# Substitutions in a nanobody directed at a Pyxidicoccus HPP family protein

Target, an HPP family protein from Pyxidicoccus: MQPIPQTRSIPGATPFDERPTERPAPNPCTVDEVMTRNVVTVPFDMPLQAVAELLLDCGISGAPVVDDAGRVLGLVSKTDLVRWQMDDGEDLDPRDVESGQSVEDATTAADVMTKGIVIVQAGTSLSEAAGVMARAGVHRVPVVDAAGMVVGLVTSMDFVRWVAGLP

Starting nanobody, numbered sequentially rather than by an antibody scheme: QVQLVQSGGGLVQAGGSLRLSCAASVRLLGIKSIGWYRQAPGKQRELVADINYLGITNYADSGKGRFTISRDNAKNTVYLQMNRLKPEDTAVYYCHADLFVVPPEDAWGQGTQVTVSS

Nothing was measured at the bench; all structures and effects on binding were predicted computationally.

(1) The first mutant carried tryptophan in place of Arg27, a CDR1 residue that lay against target Glu53 and Asp57 and formed a salt bridge with the latter. The calculation disfavored it relative to the starting nanobody, which remained the incumbent. No reliable pose emerged, but removing a positive charge beside two carboxylates was a plausible cost.

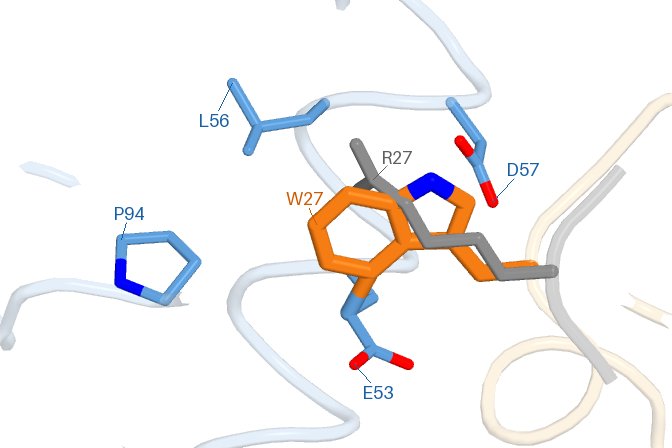
Tryptophan in place of Arg27 near target Glu53 and Asp57, with the old side chain gray, the new one orange and target residues blue. These views use one predicted model apiece and draw its polar contacts as dashes; the discussion ignores those that don't recur across predictions.

(2) Isoleucine replaced Phe100 and methionine replaced Val102, both in CDR3. Phe100 had touched target Pro43, Met46 and Leu54, and Val102 target Val39, Thr41 and Val150; their backbones hydrogen-bonded to those of Thr41 and Val39, respectively. The pair was inferior by the score. The mutant could not be placed with confidence, and neither substitution could be blamed alone.

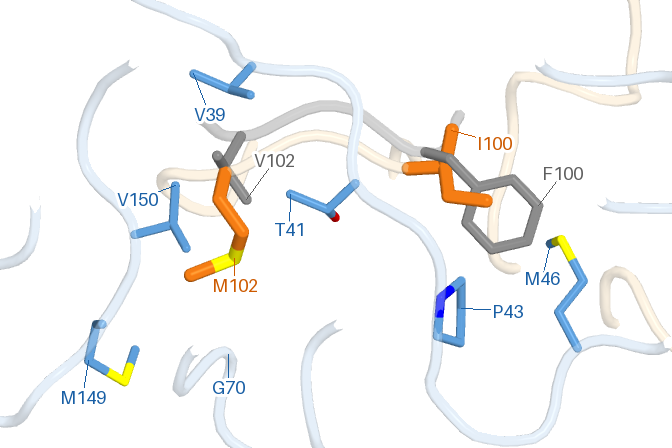
Isoleucine in place of Phe100 and methionine in place of Val102, with target Val39, Thr41, Pro43, Met46 and Val150.

(3) This mutant combined tryptophan in place of Gly30 (CDR1) with valine in place of Tyr53 (CDR2). Gly30 had only grazed target Leu54, whereas Tyr53 rested on target Pro43, Asp45 and Met46 and hydrogen-bonded to Asp45. The combination was computed to be unfavorable. Its contacts were unresolved; crowding by the indole or loss of the tyrosine's interactions could each have contributed.

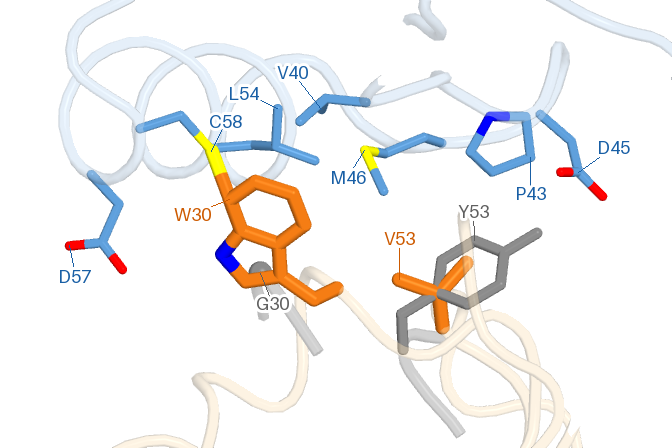
Tryptophan in place of Gly30 and valine in place of Tyr53, with target Pro43, Asp45, Met46, Leu54 and Asp57.

(4) Alanine was put in place of Pro103, a CDR3 residue in light contact with target Arg37 and Asn38. This was expected to hurt, and the binding geometry became uncertain. Such marginal contacts did not explain the result; proline may have stiffened the loop.

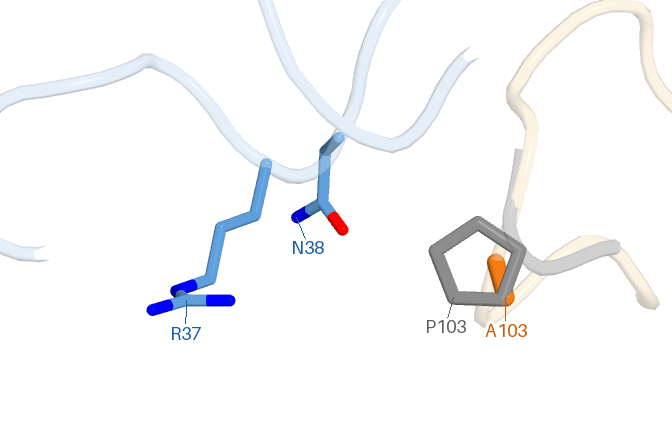
Alanine in place of Pro103, beside target Arg37 and Asn38.

(5) Arginine was introduced in place of the nanobody's Leu54, a CDR2 residue touching target Pro47, along with leucine in place of Phe100, which covered target Pro43, Met46 and Leu54. Favored by the calculation, this mutant became the incumbent. Arg54 formed a salt bridge with target Asp45, while Leu100 kept the backbone bond to target Thr41 and the contacts with Pro43 and Leu54. Elsewhere, nanobody Arg27 gained a salt bridge to target Glu53, and nanobody Val101 lost contact with target Asn38. Better charge pairing was a possible reason, but the two substitutions were not separated.

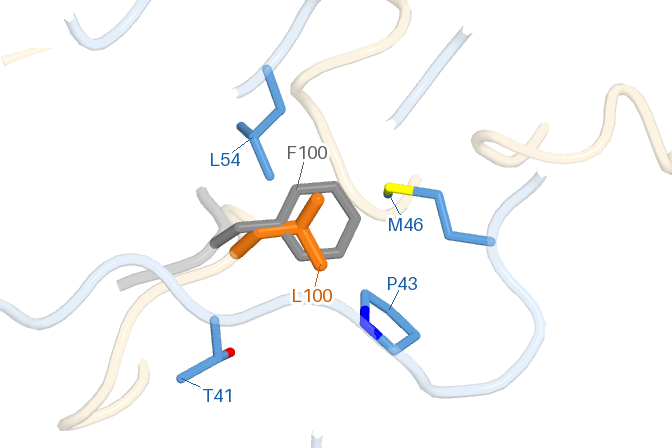
Leucine in place of Phe100, with target Thr41, Pro43, Met46 and Leu54.

(6) Tyrosine in place of Leu29 (CDR1) was paired with histidine in place of Tyr53. Leu29 had lain on the target helix at Ala50 and Glu53, and Tyr53 on the target loop at Pro43, Asp45, Met46 and Pro47, with a hydrogen bond to Asp45. By the score the mutant was far inferior. It yielded no dependable structure. Tyrosine may have been too bulky at the helix, or histidine too short to reproduce the loop contacts.

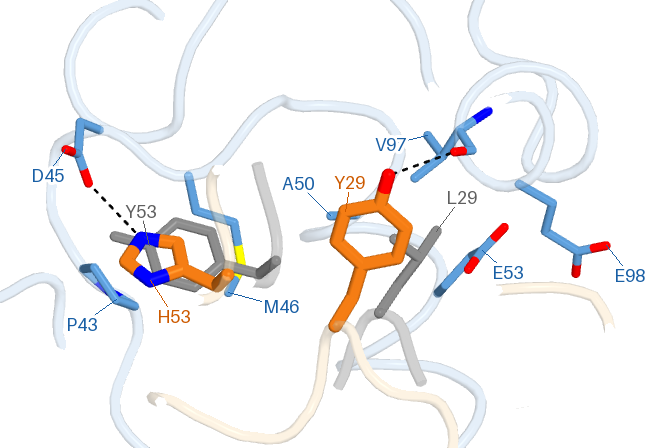
Tyrosine in place of Leu29 and histidine in place of Tyr53, with target Pro43, Asp45, Met46, Ala50 and Glu53.

(7) Glutamine was tested in place of Arg27, which in the incumbent formed salt bridges with target Glu53 and Asp57. The substitution was computed to be unfavorable, and the pose was uncertain. Glutamine is polar but neutral, so this result, like that for tryptophan, suggested that the charge mattered.

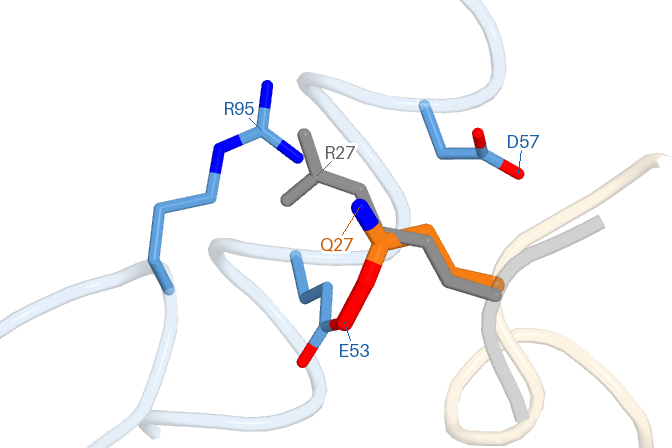
Glutamine in place of Arg27, near target Glu53 and Asp57.

(8) The next mutant had arginine in place of Gly30, which scarcely reached target Leu54. The calculation strongly favored it, and it became the incumbent. Arg30 lay against target Asp57 and Cys58, forming a salt bridge with the Asp57 side chain and a hydrogen bond to its backbone. Neighboring Leu29 gave up target Ala50 and gained target Leu54 and Asp57. A long cationic side chain probably exploited an acidic stretch of the helix that glycine had left unused.

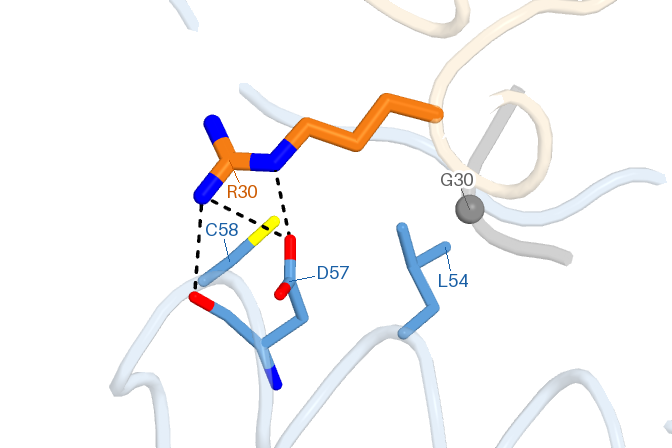
Arginine in place of Gly30, with target Leu54, Asp57 and Cys58.

(9) Arginine in place of Lys32, a CDR1 residue without a persistent target contact, accompanied glutamine in place of Val102, which touched target Val39, Thr41 and Val150. The outcome was essentially neutral, and the incumbent was retained. Arg32 merely brushed target Thr41 and Pro43. Gln102 no longer packed against Val39 but kept the backbone bond to it and the other two contacts, so the interface apparently changed little.

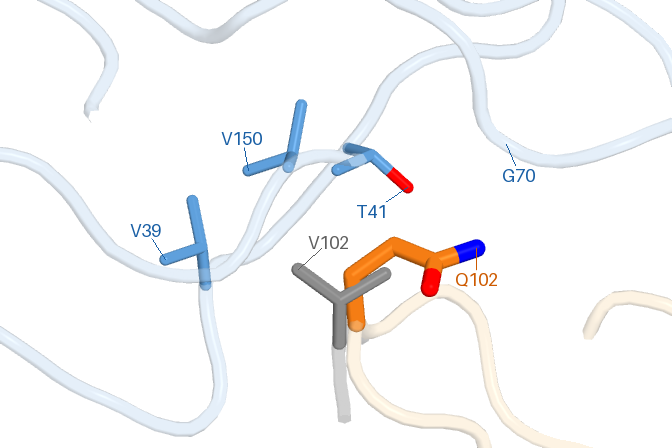
Glutamine in place of Val102, with target Val39, Thr41 and Val150.

(10) Proline was put in place of Arg30, the partner of target Asp57 and Cys58. The mutant was inferior by the score. Pro30 touched target Val40, Leu54 and Cys58, but the bonds to Asp57 disappeared, as did the contacts of nanobody Leu29 with target Glu53, Leu54 and Asp57. The new nonpolar packing seemed not to repay those losses.

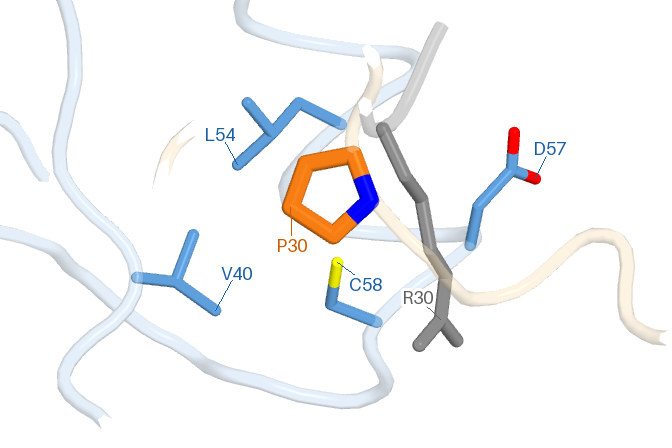
Proline in place of Arg30, with target Val40, Leu54, Asp57 and Cys58.

(11) Glutamine in place of Val102, which lay on target Val39, Thr41 and Val150, was examined alone. The calculation was indifferent, and valine stayed. Gln102 again preserved the backbone bond to Val39 and the packing on Thr41 and Val150. A main-chain bond needs no particular side chain, which may explain the tolerance.

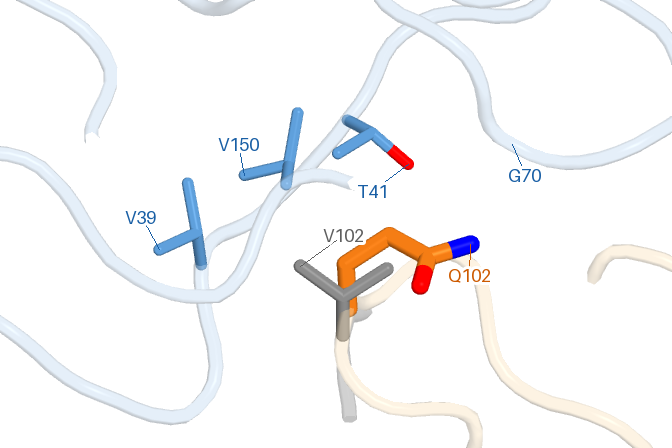
Glutamine in place of Val102, beside target Val39, Thr41, Gly70 and Val150.

(12) Serine was introduced in place of Leu100, which touched target Pro43 and shared a backbone bond with target Thr41. This was expected to hurt severely. Ser100 kept that bond and added hydrogen bonds to Thr41, but lost Pro43. In CDR1, Leu29 parted from target Asp57, and Arg30 lost its bond to the Asp57 backbone. Extra hydrogen bonds appeared to be a poor exchange for nonpolar bulk on this hydrophobic patch.

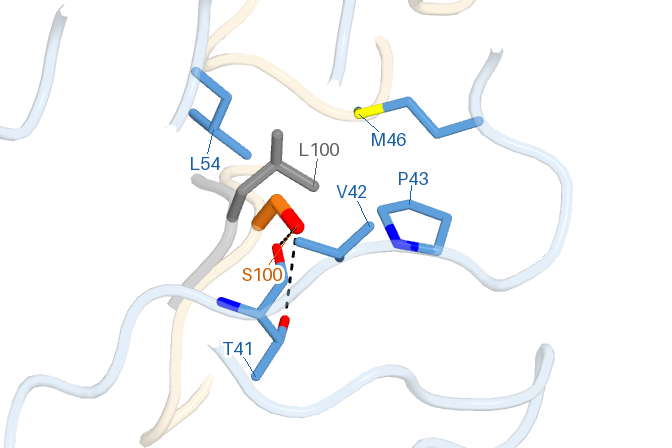
Serine in place of Leu100, with target Thr41, Pro43, Met46 and Leu54.

(13) Asparagine was tested in place of Arg54, which formed a salt bridge with target Asp45. The mutant was about level with the incumbent and was not adopted. Asn54 hydrogen-bonded to Asp45, while nanobody Leu29 lost contact with target Asp57. A neutral hydrogen-bond donor thus seemed sufficient at this position.

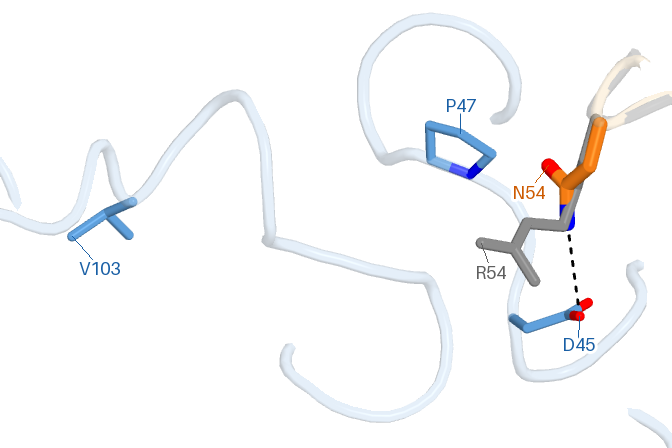
Asparagine in place of Arg54, near target Asp45 and Pro47.

(14) This mutant carried isoleucine in place of Arg30, which bonded to target Asp57 and touched target Cys58. It was strongly disfavored by the calculation, and no trustworthy pose was obtained. Isoleucine's side chain can form neither a salt bridge nor a hydrogen bond, which probably accounted for much of the loss.

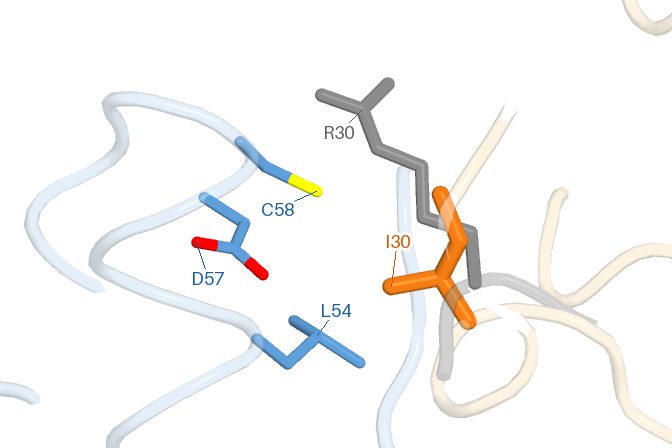
Isoleucine in place of Arg30, with target Leu54, Asp57 and Cys58.

(15) Isoleucine in place of Leu29 was combined with tyrosine in place of Val102. Leu29 had touched target Glu53, Leu54 and Asp57, and Val102 target Val39, Thr41 and Val150. Superior by the score, the mutant became the incumbent. Ile29 kept the helix contacts and added target Ala50. Tyr102 retained the backbone bond to Val39, while its side chain lay on target Met149, Val150 and Val151. Broader packing at either site could have produced the gain.

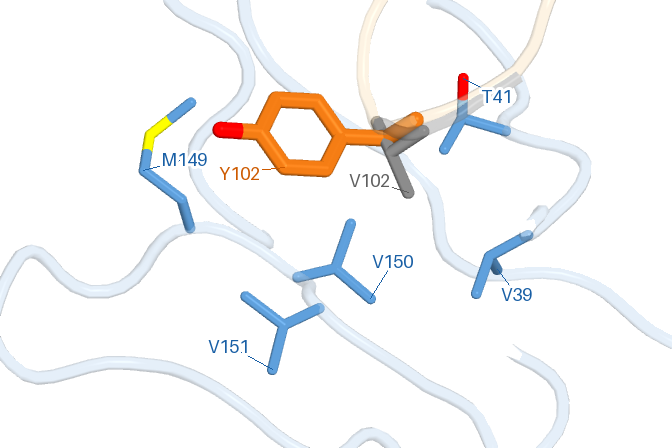
Tyrosine in place of Val102, with target Val39, Met149, Val150 and Val151.

(16) Asparagine was put in place of Arg30, which still engaged target Asp57 and Cys58. The substitution was computed to be highly unfavorable. Asn30 hydrogen-bonded to Asp57 but lacked the salt bridge, the bond to the target backbone and the packing. Unlike nanobody position 54, this site appeared to need arginine's charge, its reach or both.

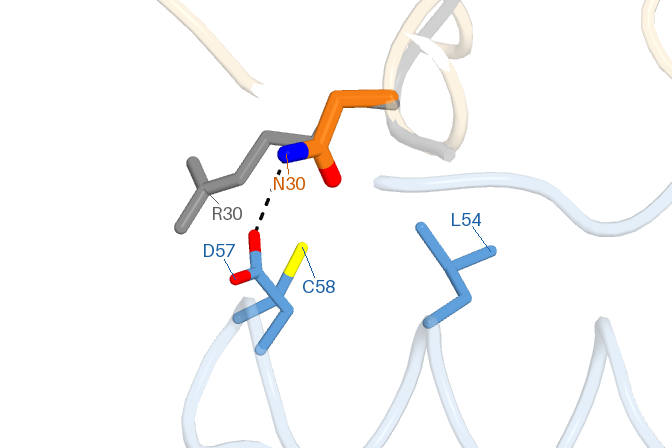
Asparagine in place of Arg30, with target Leu54, Asp57 and Cys58.

The best design was mutant 15, which differed from the start by Ile29, Arg30, Arg54, Leu100 and Tyr102. It was far superior to the starting nanobody by the score, and its interface was predicted with confidence.

Final sequence: QVQLVQSGGGLVQAGGSLRLSCAASVRLIRIKSIGWYRQAPGKQRELVADINYRGITNYADSGKGRFTISRDNAKNTVYLQMNRLKPEDTAVYYCHADLLVYPPEDAWGQGTQVTVSS

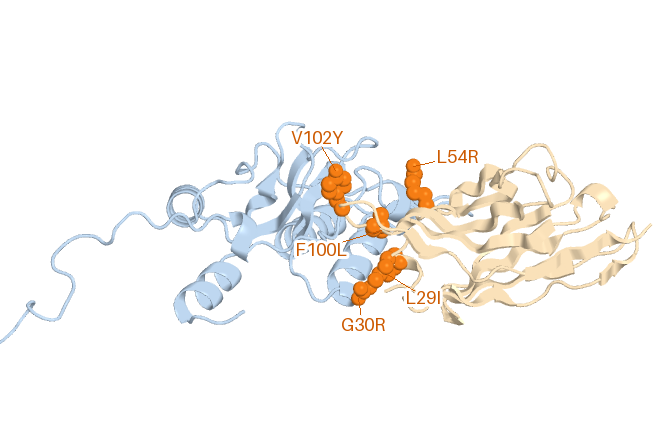
The final complex, with the target pale blue, the nanobody pale orange and side chains that differ from the start as orange spheres.

The predictions favored a binder that presented positive charge to the target helix bearing Glu53 and Asp57. Arginine was preferred at nanobody position 27 and especially at 30, with leucine or isoleucine between them at 29. Opposite the target loop around Asp45, the preferred designs kept Tyr53, although it was never varied alone, and a hydrogen-bond donor at 54, where arginine and asparagine were comparable.

In CDR3, the predictions favored backbone pairing of positions 100 and 102 with target Thr41 and Val39, with Val101 resting on target Val39 and Val40. Position 100 suited a nonpolar side chain such as leucine against target Pro43, Met46 and Leu54. Position 102 was more permissive, accepting valine, glutamine or a tyrosine that reached target Met149 to Val151. The predictions argued against neutral replacements for Arg27 or Arg30, a small polar residue at 100, and alanine in place of Pro103.